# Nanobody substitutions against a Gammaproteobacteria toxin

Target, a toxin from Gammaproteobacteria: MLEIKIRPLARKDLVEIWRYTAKTWGQPQADLYVTNISTQVSKLADNPTMGRSVDEIFTNCRLYPCGRHILLYQVAHQSLEIVRVLHQSMDVASQPLA

Starting nanobody, numbered sequentially: QVQLVESGGGLVQAGGSLRLSCAASRRISSLSAVAWFRQAPGKEREFVAKILVLIDLPTYGDSVKGRFTISRDKGKNTVYLQMDSLKPEDTAVYYCAANTGGGYSDRPEYYDYWGQGTQVTVSS

Modelled complex:
Amino acid sequence: MLEIKIRPLARKDLVEIWRYTAKTWGQPQADLYVTNISTQVSKLADNPTMGRSVDEIFTNCRLYPCGRHILLYQVAHQSLEIVRVLHQSMDVASQPLA
Amino acid sequence: QVQLVESGGGLVQAGGSLRLSCAASRRISSLSAVAWFRQAPGKEREFVAKILVLIDLPTYGDSVKGRFTISRDKGKNTVYLQMDSLKPEDTAVYYCAANTGGGYSDRPEYYDYWGQGTQVTVSS
Repeated sequence: MLEIKIRPLARKDLVEIWRYTAKTWGQPQADLYVTNISTQVSKLADNPTMGRSVDEIFTNCRLYPCGRHILLYQVAHQSLEIVRVLHQSMDVASQPLA
Repeated sequence: QVQLVESGGGLVQAGGSLRLSCAASRRISSLSAVAWFRQAPGKEREFVAKILVLIDLPTYGDSVKGRFTISRDKGKNTVYLQMDSLKPEDTAVYYCAANTGGGYSDRPEYYDYWGQGTQVTVSS
């Protein structure tokens, strides 16, 4: 299982997802949604090739769908790094990376 | 399988502070949530605080908000509960709990792993 690392922009993405969900549907639903993302990130750390390669857009990046969002991640020698967590309707190519 | 061991409990005067530690047998990054609960004699376990590990987001029970702080040490398998402005009603056994799955709440039945507890006694 690879070590899980969360980039600053990805952490900001996740906090904003939590806040929006909590405001709209309440804290229990926000906790549920974010902890379900946690389990998918752990699954990727066990099998990092499950996501689709998008090397043509961003070097060494993969995408994995998760709920209404997409995990943009990179695989390093001993780590899985979550680069961004984007809504499924967003244009991935136009997003900044940190 | 996750093992949790609490430490840092003891006797303290009202208005004082204590810092509890929860050592986990595996990396905190492999957990979904870590929480503190407490139980006074003759009462049910009460939610104190939790941290959502993926986003390092703390939440607190109403009775401790503003006085207690939950945190974790990156690079260690440890979660902390800093307890300030302690009151006699904070006297309880404090338990660390953790969950590796999704779908949890502030209720104890959603946590899969529990420590043995550490006693905190606040004298007036």

All structures and effects on binding are computed, not measured, and reflect how a structure prediction model judges the interface.

## Leu54 to Ile, Gly103 to Tyr

Q: What happens with a leucine isomer in CDR2 and an aromatic ring in CDR3?

A: The mutant ranks far below the starting design. Ile54 keeps target Leu14 and Ser38 but loses Ile6 and Ile37. Tyr103 meets target Leu32 but lacks glycine's backbone hydrogen bond to target Thr35. Either substitution could be responsible.

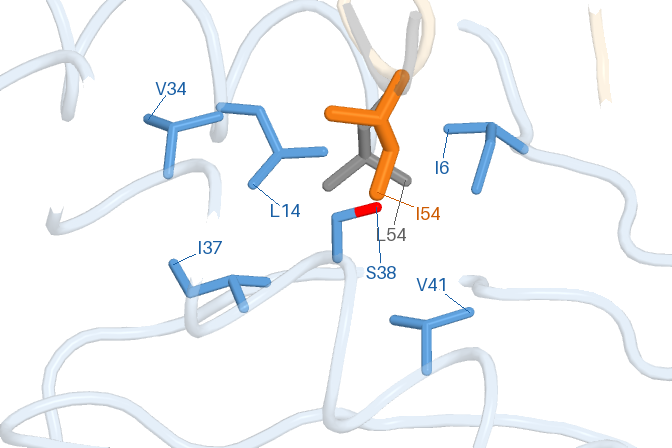
Leu54 to Ile, old side chain gray and new orange, with target residues including Ile6, Leu14 and Ile37 in blue. These views use one predicted model apiece and draw its polar contacts as dashes; the text goes by what most predictions agree on, which may be fewer bonds.

## Gly102 to Pro, Asp106 to Tyr

Q: How does CDR3 fare with a proline added and an acid removed?

A: It comes out ahead in the prediction and becomes the current lead. Pro102 rests against target Asn36. Tyr106 hydrogen-bonds to target Gln27 and contacts Pro28 and Asp31. Removing a negative charge beside target Asp31 plausibly relieves repulsion, though that effect is not isolated.

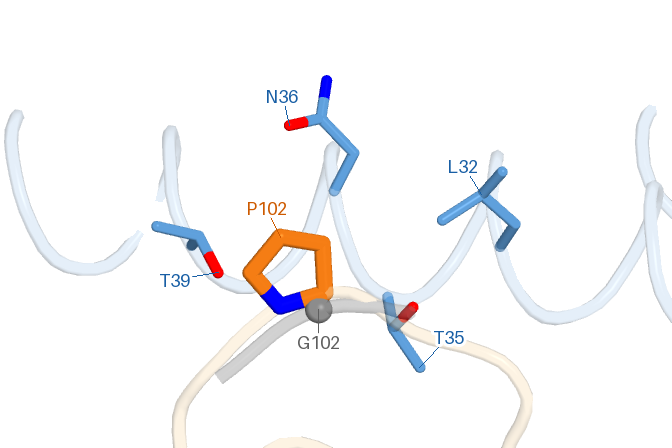
Gly102 to Pro, with target Thr35 and Asn36.

## Lys50 to Arg, Pro102 to Trp

Q: What do larger side chains do in CDR2 and CDR3?

A: They score far below the current lead. Arg50 preserves the salt bridge to target Asp31, while Trp102 trades target Asn36 for Leu32 and Thr35. The bulky ring may fit this helix surface poorly.

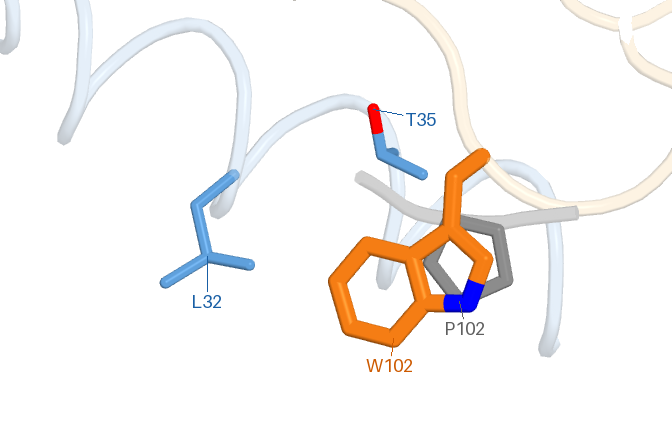
Pro102 to Trp by target Leu32 and Thr35, the old binder overlaid on the new pose.

## Ile55 to Leu, Pro102 to Ala

Q: How does leucine in CDR2 combine with alanine in CDR3?

A: The pair ranks higher and is carried forward. Leu55 keeps target Leu14, Val15 and Trp18 and adds Val34, perhaps because it branches farther from the backbone. Ala102 contacts target Thr35 as well as Asn36.

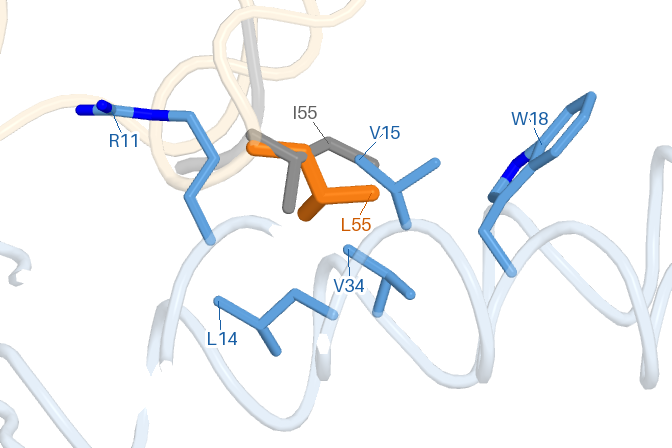
Ile55 to Leu, with target Leu14, Val15, Trp18 and Val34.

## Ser29 to Gly, Thr100 to Ser, Tyr104 to Lys, Tyr106 to Asn

Q: What follows from trimming two peripheral residues and replacing two CDR3 tyrosines?

A: The mutant scores above the current lead and replaces it. Lys104 keeps target Pro28 but loses Leu32, and Asn106 only grazes target Asp31. Gly29 and Ser100 stay marginal. Binder Thr59 gains target Trp18, but the contacts do not clearly explain the improvement.

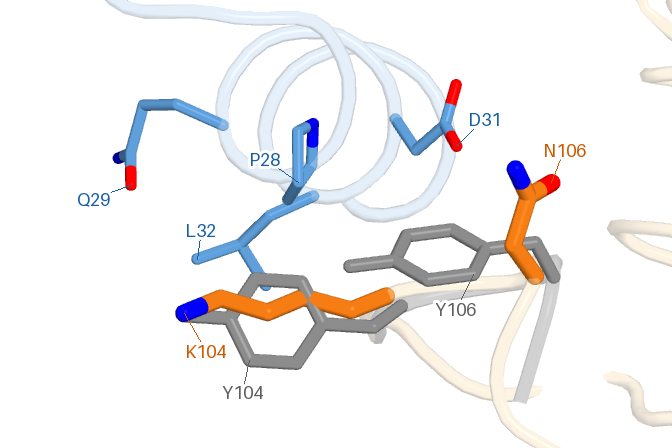
Tyr104 to Lys and Tyr106 to Asn, with target Pro28, Asp31 and Leu32.

## Leu55 to Ile, Gly103 to Tyr

Q: What if isoleucine returns to CDR2 alongside a CDR3 tyrosine?

A: The design falls far behind in the prediction. Tyr103 keeps the hydrogen bond to target Thr35 but loses the backbone pairing with Leu32. Binder Leu54 also loses target Ile37 and Val41, suggesting disturbed hydrophobic packing.

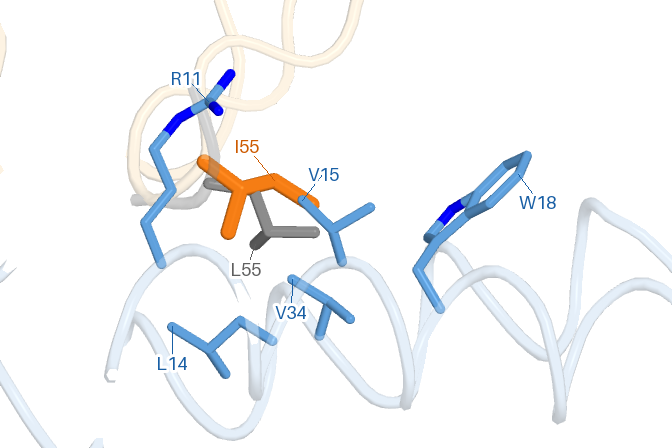
Leu55 to Ile, with target Arg11, Leu14 and Trp18.

## Gly29 to Pro, Ser30 to His, Leu54 to Phe, Ala102 to Phe

Q: How do rings fare across all three loops?

A: They rank far lower. Phe54 exchanges target Ile37 and Val41 for Val34 and Ser38. Phe102 reaches target Leu32, while CDR3 loses hydrogen bonds to target Thr35 and Asp31, possibly through crowding. Neither new CDR1 residue makes lasting contact.

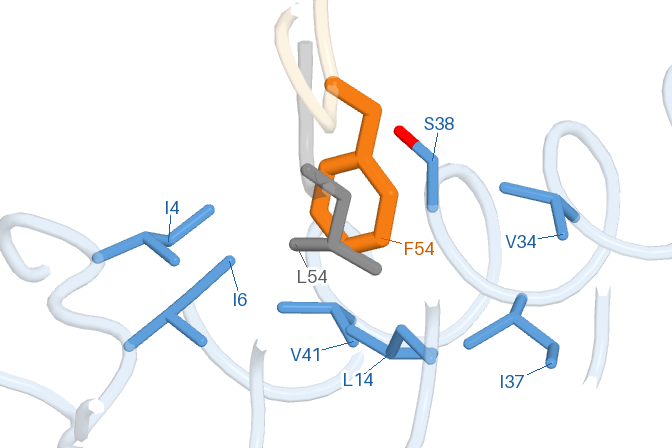
Leu54 to Phe, with target Ile6, Leu14, Ile37 and Val41.

## Ser100 to Thr, Gly103 to Ala, Lys104 to Ile, Asn106 to Trp

Q: Where does a more hydrophobic CDR3 place?

A: It scores far below the current lead. Ala103 retains the backbone hydrogen bonds, Ile104 adds target Leu32, and Trp106 lies against target Gln27 and Pro28. Thr100 remains peripheral. These contacts leave the drop unexplained.

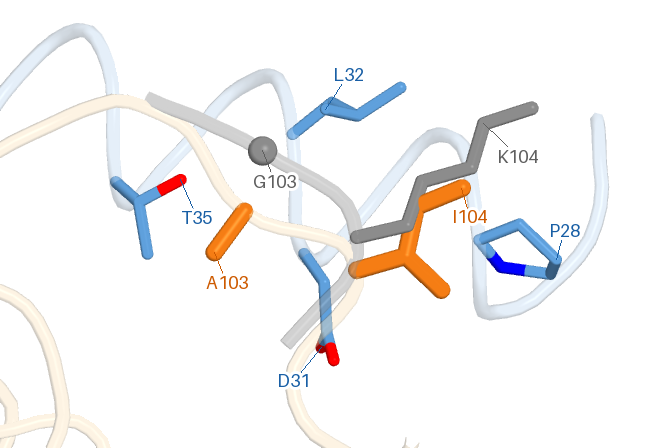
Gly103 to Ala and Lys104 to Ile, with target Pro28, Leu32 and Thr35.

## Arg27 to Ile, Thr59 to Met

Q: What happens when polar residues in CDR1 and CDR2 turn hydrophobic?

A: The mutant ranks far lower, and the model cannot place it reliably. In the current lead, Arg27 skims target Glu3 and Thr59 touches target Trp18. Without a dependable structure, the cause stays open.

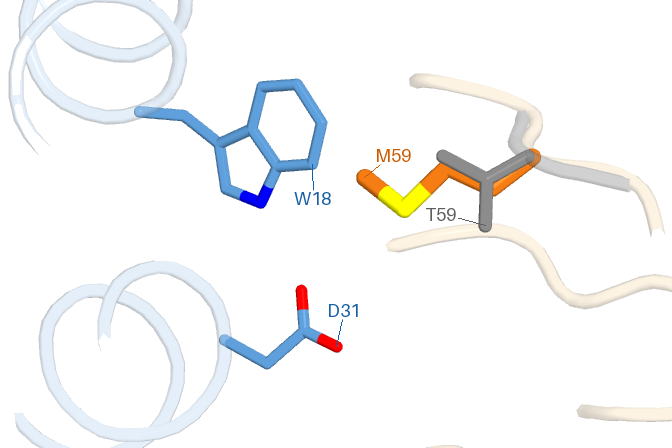
Thr59 to Met by target Trp18 and Asp31, the mutant overlaid on the earlier pose.

## Leu54 to Ile, Asn106 to Gly

Q: How does altered CDR2 branching pair with a CDR3 glycine?

A: It comes out far behind in the prediction. The binder shifts, and Ile54 retains target Val41 but loses Ile6, Leu14 and Ile37. Gly106 gives up only a faint contact, so position 54 seems the likelier cause.

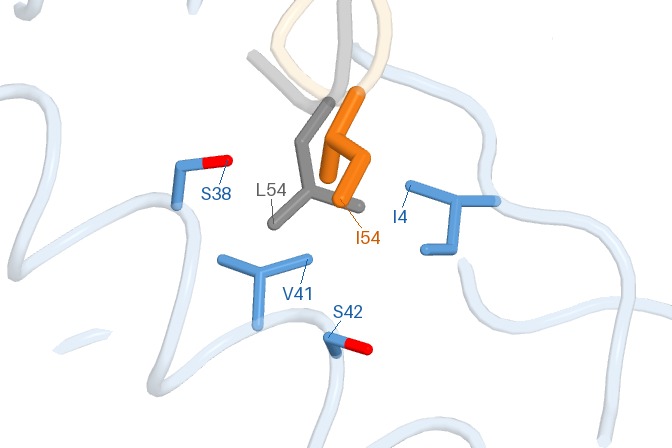
Leu54 to Ile by target Ser38 and Val41, the old binder overlaid on the new pose.

## Leu57 to Tyr, Ala102 to Gly

Q: What if CDR2 gains a ring while CDR3 loses a methyl group?

A: The result ranks far lower. Tyr57 keeps target Trp18 and adds Val15, but Gly102 only brushes target Thr35 and Asn36. Lost packing and a more flexible loop may both contribute.

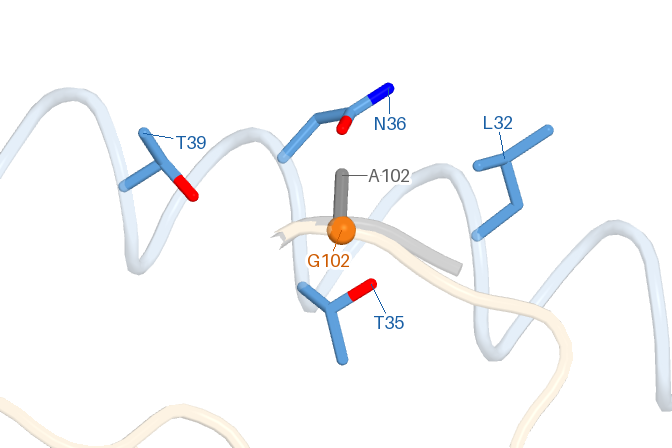
Ala102 to Gly, with target Thr35 and Asn36.

## Ser32 to Asp, Leu55 to Ile

Q: How does a CDR1 acid fare with isoleucine in CDR2?

A: It scores far below the current lead. Asp32 still touches target Thr35, but binder Gly103 loses its hydrogen bond there, and Ile55 loses target Trp18. A salt bridge gained between binder Asp56 and target Arg11 apparently cannot compensate.

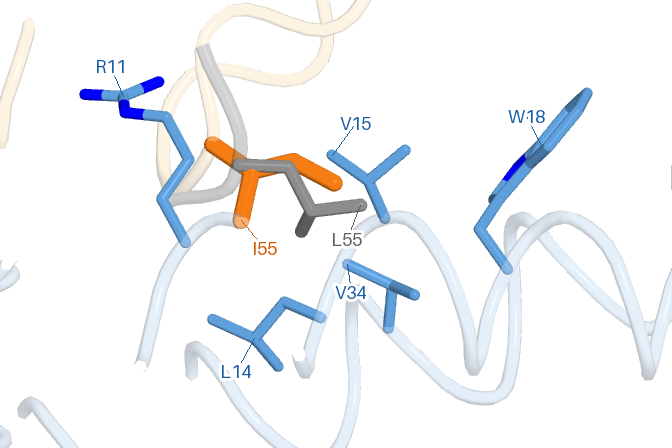
Leu55 to Ile, with target Arg11, Trp18 and Val34.

## Ser32 to Arg, Leu54 to Pro, Leu57 to Tyr, Asn106 to His

Q: What comes of a CDR2 proline amid three larger side chains?

A: The mutant lands far behind in the prediction. The binder moves, Pro54 loses target Ile6, Leu14 and Ile37, and Arg32 leaves target Thr35. Tyr57 spreads over the hydrophobic patch and His106 hydrogen-bonds to target Asp31, seemingly too little to offset this.

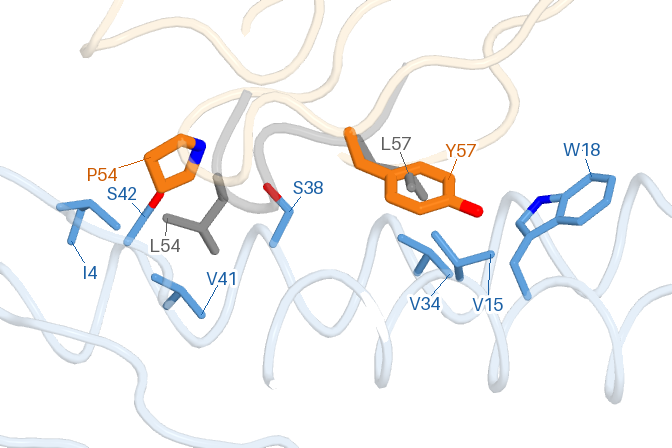
Leu54 to Pro and Leu57 to Tyr by target Trp18 and Val41, the old binder overlaid on the new pose.

## Gly29 to Ser, Ser32 to Asp, Ala102 to Gly, Lys104 to Asp

Q: How does a more acidic binder compare?

A: It ranks far lower. Asp104 keeps target Pro28 but sits near Asp31, where repulsion is plausible. Asp32 stays against target Thr35, while Gly102 loses its packing and binder Gly103 its hydrogen bond there. Ser29 makes no stable contact.

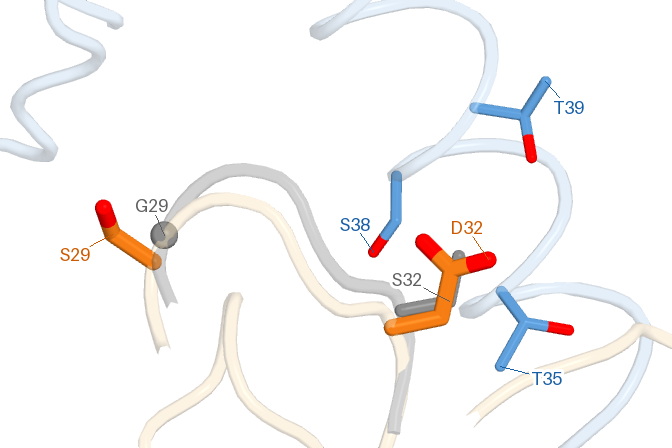
Ser32 to Asp and Gly29 to Ser, with target Thr35, Ser38 and Thr39.

## Leu55 to Ile, Gly101 to Arg

Q: What does isoleucine in CDR2 do alongside a CDR3 arginine?

A: The pair scores below the current lead. Ile55 keeps leucine's hydrophobic partners and adds a backbone hydrogen bond to target Arg11, while Arg101 hardly engages the target. The contacts offer no clear reason.

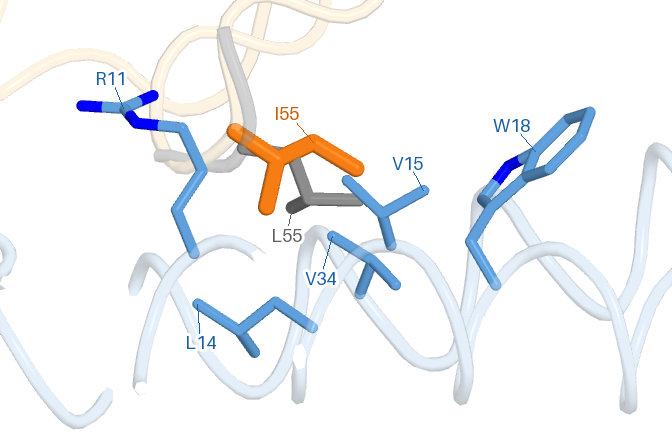
Leu55 to Ile, with target Arg11, Val15 and Trp18.

## Gly101 to Ser, Gly103 to Leu

Q: What happens when two CDR3 glycines acquire side chains?

A: The mutant ranks about level, so the current lead stays. Ser101 remains marginal. Leu103 loses the backbone pairing with target Leu32, and binder Leu54 loses target Ile37 and Val41. Leu103 keeps its hydrogen bond to target Thr35 and adds packing there, which may compensate.

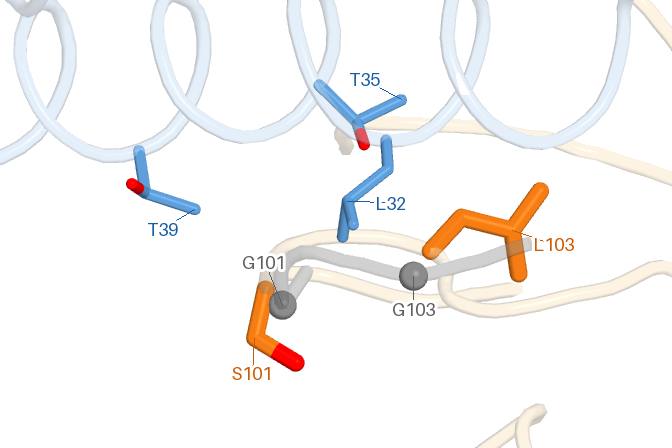
Gly103 to Leu and Gly101 to Ser, with target Leu32, Thr35 and Thr39.

## What this target wants from a binder

The best design ranks far above the start in the prediction. Its net substitutions are Ser29 to Gly, Ile55 to Leu, Thr100 to Ser, Gly102 to Ala, Tyr104 to Lys and Asp106 to Asn.

Final sequence: QVQLVESGGGLVQAGGSLRLSCAASRRIGSLSAVAWFRQAPGKEREFVAKILVLLDLPTYGDSVKGRFTISRDKGKNTVYLQMDSLKPEDTAVYYCAANSGAGKSNRPEYYDYWGQGTQVTVSS

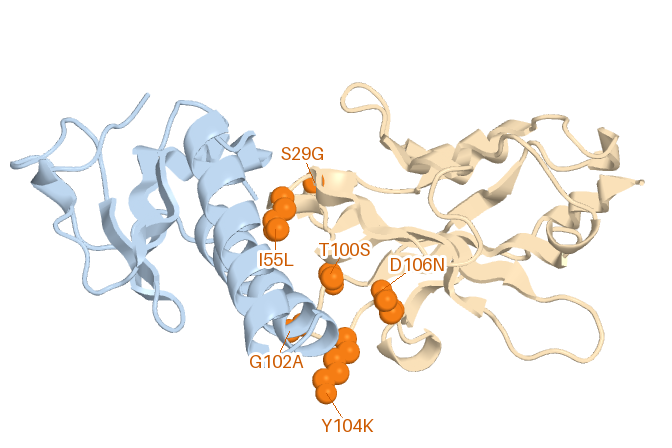
The final complex, target pale blue and binder pale orange, with side chains that differ from the start as orange spheres.

Substitutions always come in groups here, so individual preferences are inferences. The predictions favor leucines in CDR2: Leu54 against target Ile6, Leu14, Ile37 and Val41, and Leu55 against target Leu14, Val15, Trp18 and Val34. Binder Leu52, Leu57 and Thr59 also gather around target Trp18.

In CDR3, they favor a compact Ala102 on target Thr35 and Asn36, and a backbone at 103 that hydrogen-bonds to target Thr35, as with glycine or leucine. Target Asp31 is best matched by positive or neutral polar partners, here binder Lys50 and Ser105.

The predictions disfavor mutants that replace either Leu54 or Leu55, put aromatics at 102 or 103, or bring acids near target Asp31. Extra hydrophobic contact alone does not ensure better predicted binding.